The target was the cadherin domain of human cadherin-11.

Target sequence: LAPSYIHEVQENAAAGTVVGRVHAKDPDAANSPIRYSIDRHTDLDRFFTINPEDGFIKTTKPLDREETAWLNITVFAAEIHNRHQEAKVPVAIRVLDVNDNAP

Starting minibinder sequence: SELLRLLNIIVEEDSNLTMLEVEIKEEIDSNGERVAVAKGIFRDKDGTLWREYFYFYYDKEKGRWVEDPAYNYYELVQ

A model of the two together, with the target as the first chain:
């Protein structure tokens, strides 16, 4: 399994802001294409999307640190030609206060 | 159909979406298994429009269609 990912995004960042990237590779089938998806139950408000081909995670709307400082989502990395084989990748996303980044 | 009924349950109960448009296509995958994809336009509780794909496979042991959420994909509709 790929290691855990921790990323940061500023609160109130515009929709479409890149948060980070998940990259999974199946060690047993190195040439199999991978499709990425977010487990809907770990991001019920749909704060994030993931590009199914390259694994880049982007915001869909501004985030509010007062609502939460951390978001924990699960990304599925599944082989396109083997629907029964997938990896679950935990992704932690820290929502930064605007003042934390304004020295 | 069974797939449409299953999709309605998922959309209403599990995702809290309103289905605006949907197309369901059944196929045979590379392993010979029956699969289906539902592609459509959905509206969430905030009024945001999503293009979303739901994936299903036919479970021979259960004799019914089952959702495969590990392949689900959604993106904003501009």
């Amino acid at each position: 399994l790929a290691p855990s990912y921790i990323h940061e995004v500023q609160e109130n960042a515009a929709a479409g802001t890149v948060v980070g990237r998940v990259h999974a590779k199946d060690p047993d089938a190195a040439n199999s294409p991978i499709r990425y998806s977010i487990d809907r139950h770990t991001d019920l408000d749909r704060f994030f999307t993931i590009n199914p081909e390259d694994g880049f995670i982007k915001t869909t709307k501004p985030l509010d640190r007062e609502e939460t400082a951390w978001l924990n989502i699960t990304v599925f990395a599944a082989e396109i030609h083997n629907r029964h084989q997938e990896a679950k990748v935990p992704v932690a996303i820290r929502v930064l206060d605007v003042n934390d980044n304004a020295p | 159909s069974e797939l449409l009924r299953l999709l309605n349950i998922i959309v209403e109960e599990d995702s809290n979406l309103t289905m605006l448009e949907v197309e369901i296509k059944e196929e045979i995958d590379s392993n010979g298994e029956r699969v289906a994809v539902a592609k459509g336009i959905f509206r969430d509780k905030d009024g945001t429009l999503w293009r979303e794909y739901f994936y299903f496979y036919y479970d021979k042991e259960k004799g019914r269609w089952v959702e495969d959420p590990a392949y689900n994909y959604y993106e904003l509709v501009q």

All structures and outcomes described here were predicted by computation, and none was tested by experiment.

The first variant carried E52D, in strand 3 of the binder, and predicted affinity increased. Glutamate and aspartate both formed a salt bridge with target R46, so the contacts did not readily explain the gain. The shorter side chain may have held its charge in place with less flexibility. This variant became the working design.

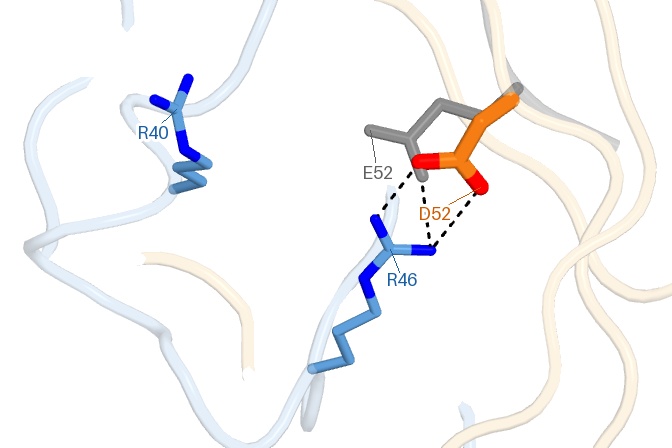
E52D beside target R40 and R46, with the old side chain in gray, the new one in orange and target residues in blue. In every panel, a dashed line is a polar contact in that particular model; the description keeps to bonds found in a majority of the models.

With Y55W, in the same strand, the ranking stayed about the same. Tyrosine had only grazed target R35, and tryptophan merely brushed R35 and R83. The larger ring apparently found little extra surface to bury, and Y55 was retained.

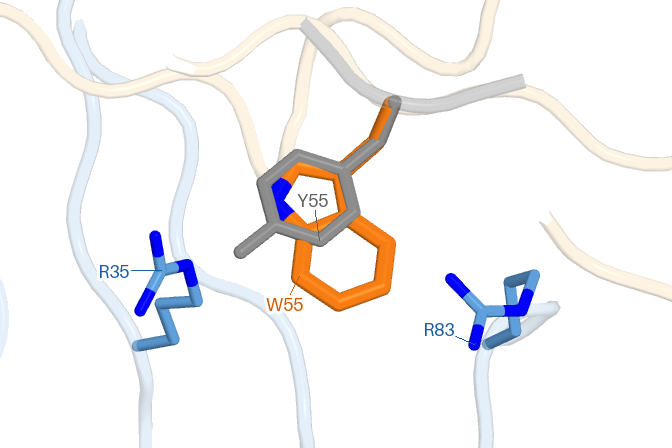
Y55W with target R35 and R83.

The replacement Y74Q, in strand 5, was computed to be unfavorable. Tyrosine had rested against target R46 and T49 and hydrogen-bonded to the backbone of F48. Glutamine lay against target R40 and R46 without that bond, while binder D14 and D29 lost their salt bridges to target R40 and R83, respectively. A broad, rigid ring probably suited this surface better than a flexible amide, and Y74 stayed.

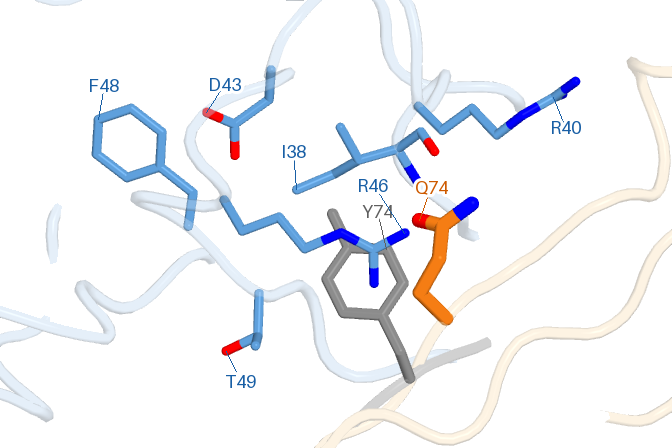
Y74Q among target R40, R46, F48 and T49.

A70P, in the loop between strands 4 and 5, left predicted affinity essentially unchanged. Like alanine, proline made a backbone hydrogen bond to target S37 and sat against F76 and E86. Either compact side chain seemed to fit, and the working design kept alanine.

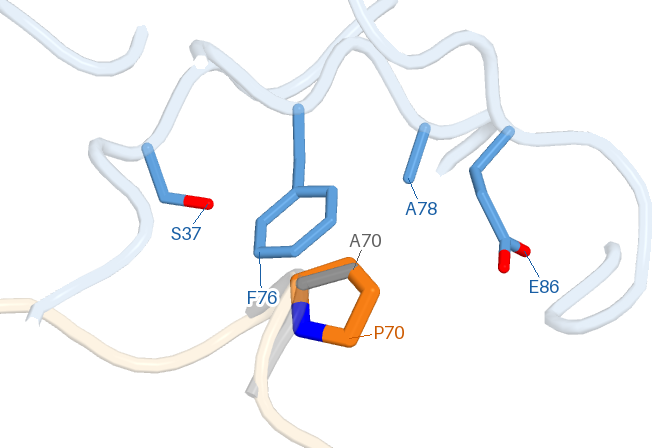
A70P near target S37, F76 and E86.

In the same loop, Y71Q ranked about level with the working design. Glutamine preserved the backbone hydrogen bond to target R35 but gave up the tyrosine's packing against R35, A78 and R83 and its hydrogen bond to the E79 backbone. The contacts did not explain why this cost so little. The replacement was not adopted.

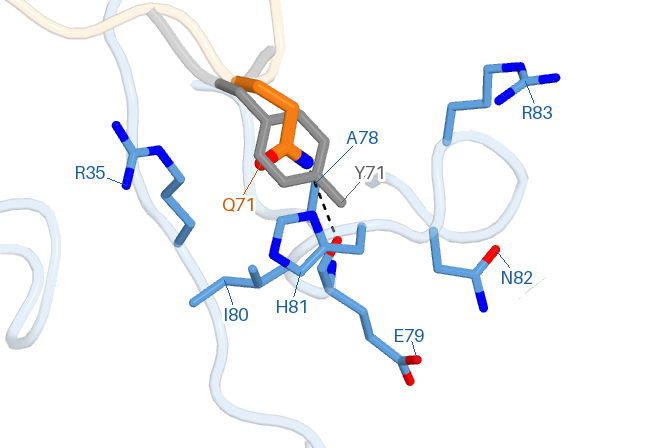
Y71Q with target R35, A78, E79 and R83.

The variant D14E + S15Y + N72G was expected to be a stronger binder. In helix 1, E14 hydrogen-bonded to target H41, whereas aspartate had formed a salt bridge with R40. Binder Y15 exchanged the serine's hydrogen bond to target R40 for packing against R40 and H41, and loop position 72 remained in only light contact. Target R40 also gained a salt bridge from binder D52 and a hydrogen bond from the backbone of binder Y53. This reorganization around the arginine may have helped, although no single replacement could be credited. All three were carried forward.

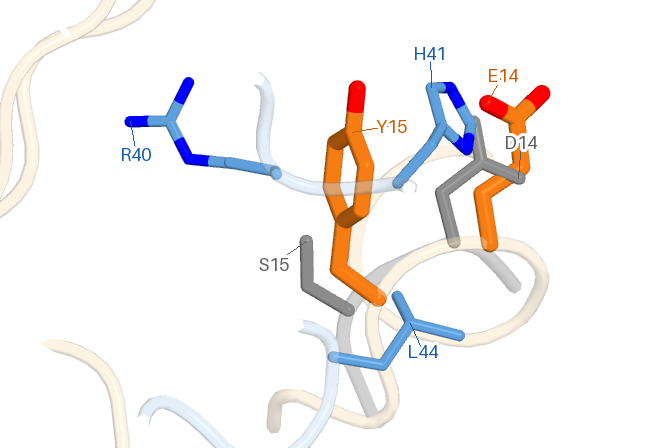
D14E and S15Y beside target R40, H41 and L44.

Predicted affinity decreased with L76A, in strand 5. Leucine had made only glancing contact with target T60, and alanine made no lasting contact at all. Binder Y71 also lost a hydrogen bond to the target N82 backbone, though binder Y74 gained one to the target F48 backbone. The leucine may have provided useful hydrophobic cover or supported its strand, and it was kept.

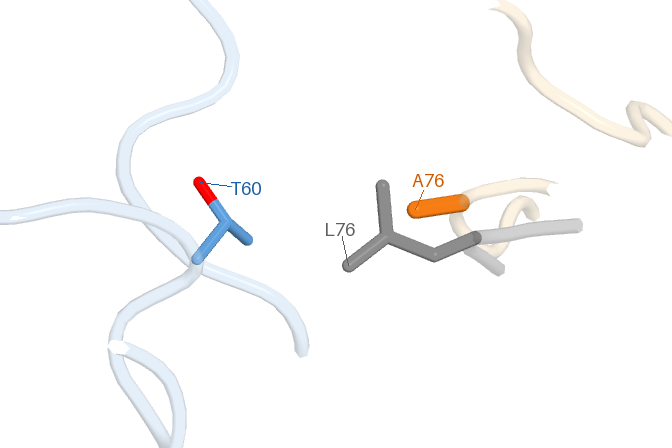
L76A next to target T60.

The loop replacement G72Y ranked lower. Glycine had skimmed target S37 and R40, whereas tyrosine pressed against R40 and hydrogen-bonded to R46. Helix 1 gained some contacts, but binder Y15, L17 and E33 lost interactions with target H41, R46 and H84, respectively. The added bulk seemed to disturb the surrounding fit, so G72 remained.

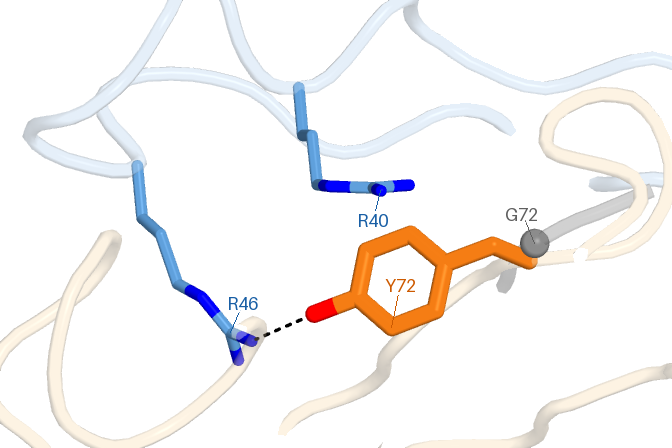
G72Y with target R40 and R46.

At the neighboring loop position, Y73E was computed to be favorable. Glutamate kept the backbone hydrogen bond to target R40 and the packing against P52, and it added a salt bridge to R35. Pairing with that positive charge probably outweighed small losses elsewhere, and E73 entered the working design.

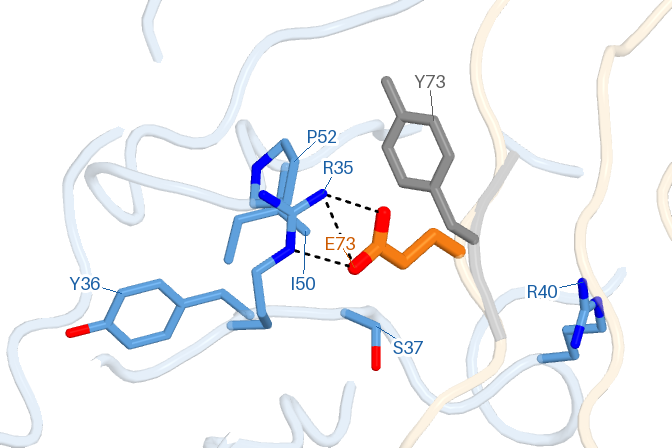
Y73E near target R35, R40 and P52.

E14A + D46E + E73W gave a variant expected to be a weaker binder. Alanine in helix 1 could not maintain the hydrogen bond to target H41, and tryptophan lost both the salt bridge to target R35 and the contact with P52. Binder loop position 46 paired with target K61 whichever acid it held. The losses at positions 14 and 73 were plausible causes but could not be separated, and the variant was set aside.

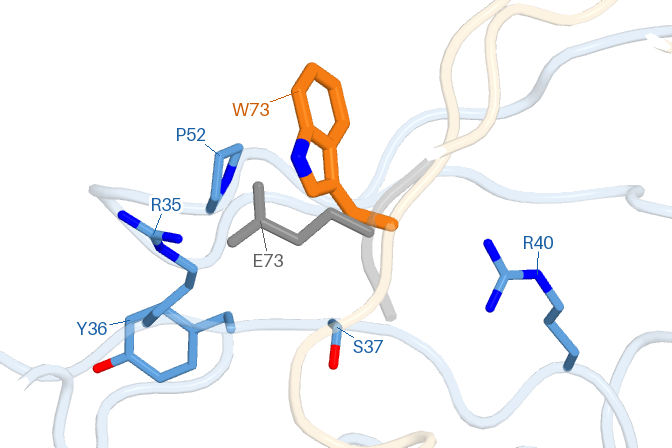
E73W beside target R35, R40 and P52.

With E14D + A70G + G72A, predicted affinity decreased sharply. The shorter D14 no longer reached target H41. Binder G70 lost the backbone hydrogen bond to target S37 and the snug fit against F76 and E86, while binder A72 now pressed on target I38 and R40. Farther away, the salt bridge from binder D46 to target K61 disappeared. Moving the glycine may have reshaped the loop and shifted the binder, but the individual effects were unresolved. None of the three was kept.

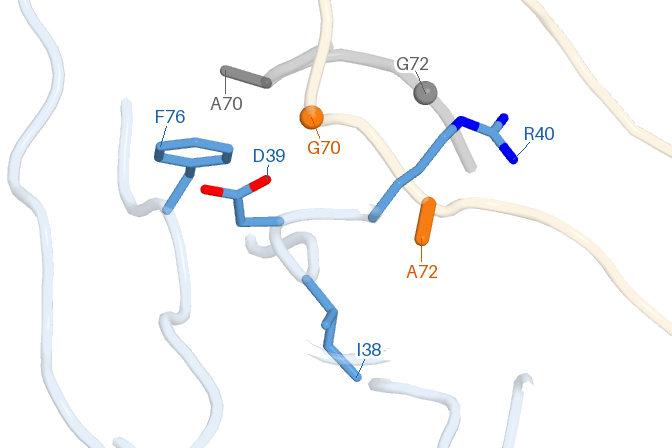
A70G and G72A near target I38, R40 and F76, with the old binder superimposed on the new pose.

D29E, in strand 1, was computed to be roughly neutral. Aspartate had made no persistent contact in the working design, and the longer glutamate reached target R83 to form a salt bridge. The costs of ordering the side chain and displacing water may have offset the attraction. The working design was left as it was.

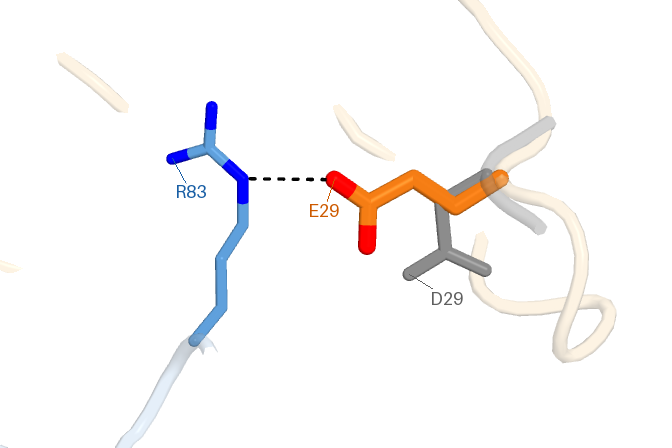
D29E with target R83.

The combination E14Q + E67A + A70Y ranked far lower. Glutamine lost the hydrogen bond to target H41, and alanine in strand 4 removed a salt bridge to target R40. Binder Y70 still lay against target F76 but lost the backbone hydrogen bond to S37 and the contact with E86, perhaps because its ring was too large for the site. Any of these losses could have contributed, and the variant was discarded.

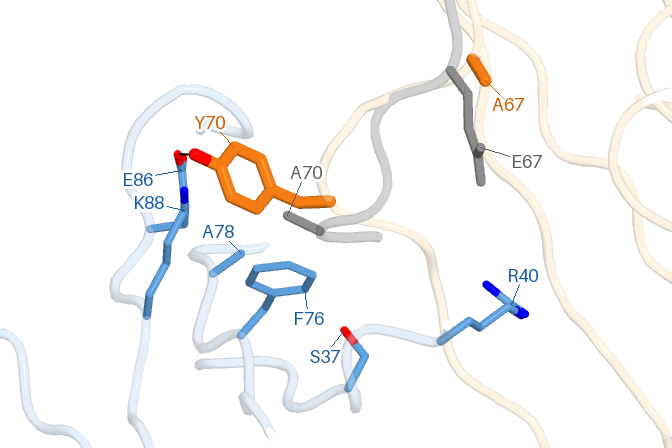
A70Y and E67A among target S37, R40, F76 and E86.

D46E + Y71H + Y74Q was computed to be unfavorable. Binder E46 kept the salt bridge to target K61. Histidine preserved the packing against target A78 and R83 but lost hydrogen bonds to the N82 and R83 backbones. Glutamine hydrogen-bonded to target R40 and R46, where the tyrosine ring had lain against both. Since Y74Q alone had ranked lower earlier, it was a likely contributor here. These replacements were not carried forward.

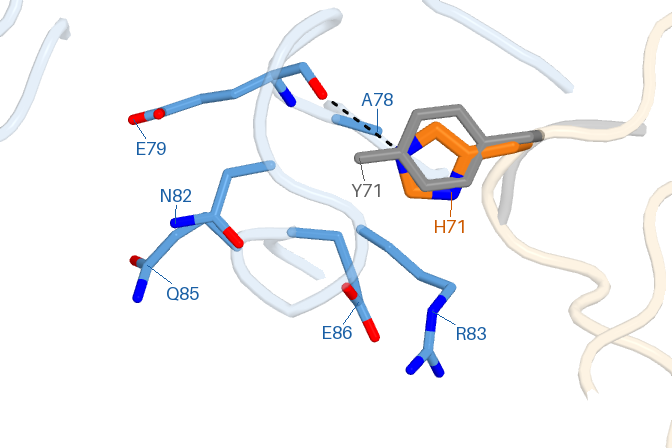
Y71H with target A78, E79, N82 and R83.

For D29E + Y55W + P69K, predicted affinity increased. Binder E29 formed a salt bridge with target R83, and binder W55 lay against that arginine as tyrosine had. In the loop, K69 traded the proline's contact with target F76 for packing and a hydrogen bond with H41. Binder E33 and Y57 engaged target H84, and binder D68 no longer sat close to the like-charged target E86. D29E and Y55W had each been neutral alone, the latter in an earlier design, so the gain may have come from the lysine or from the combination. All three joined the working design.

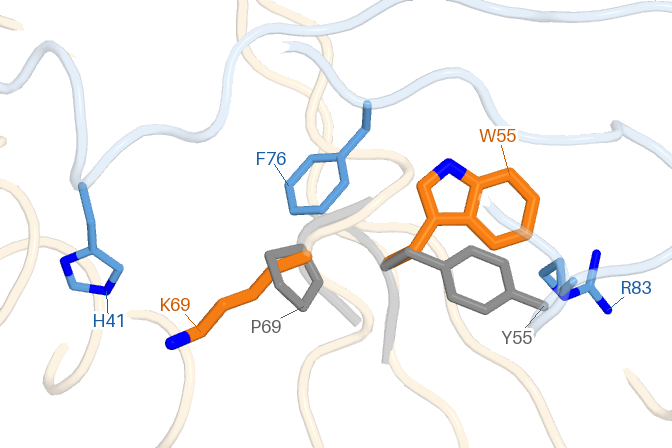
P69K and Y55W near target H41, F76 and R83.

W50V, in strand 3, was expected to make a far weaker binder. Tryptophan had spread across target R46, T49 and T60, a surface that valine was probably too small to cover. The variant could not be placed reliably on the target, so its contacts were unknown. W50 was retained.

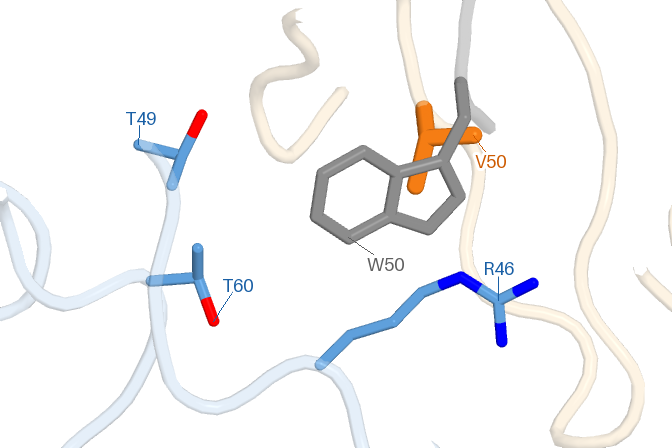
W50V with target R46, T49 and T60.

The best design overall therefore carried D14E + S15Y + D29E + E52D + Y55W + P69K + N72G + Y73E. It ranked far higher than the starting design, and its interface was predicted with confidence.

Final sequence: SELLRLLNIIVEEEYNLTMLEVEIKEEIESNGERVAVAKGIFRDKDGTLWRDYFWFYYDKEKGRWVEDKAYGEYELVQ

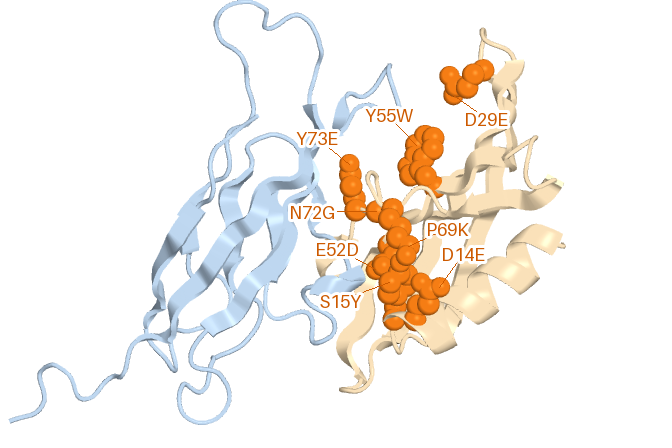
The final complex, with the target in pale blue, the binder in pale orange and side chains that differ from the start as orange spheres.

Against this arginine-rich face of cadherin-11, the predictions favored a combination of large packing residues and well-placed acids. Single replacements gave the clearest support for binder W50, Y74 and L76, which together covered target R40, R46, T49 and T60. They also supported a short acid at binder position 52, paired with target R40 and R46, and glutamate at position 73, paired with target R35.

Evidence from combined replacements was less specific. It favored binder E14, Y15 and K69 around target H41, binder E67 opposite target R40, and binder E29 and an aromatic ring at position 55 beside target R83. The binder loop fared best with alanine or proline at position 70, preserving the backbone hydrogen bond to target S37, and with glycine at position 72, while position 71 tolerated glutamine. The predictions argued against shrinking the side chains at binder positions 50, 74 and 76, against placing a bulky ring at 72 and, less certainly, against glycine or tyrosine at 70 or removing the acids at 67 and 73.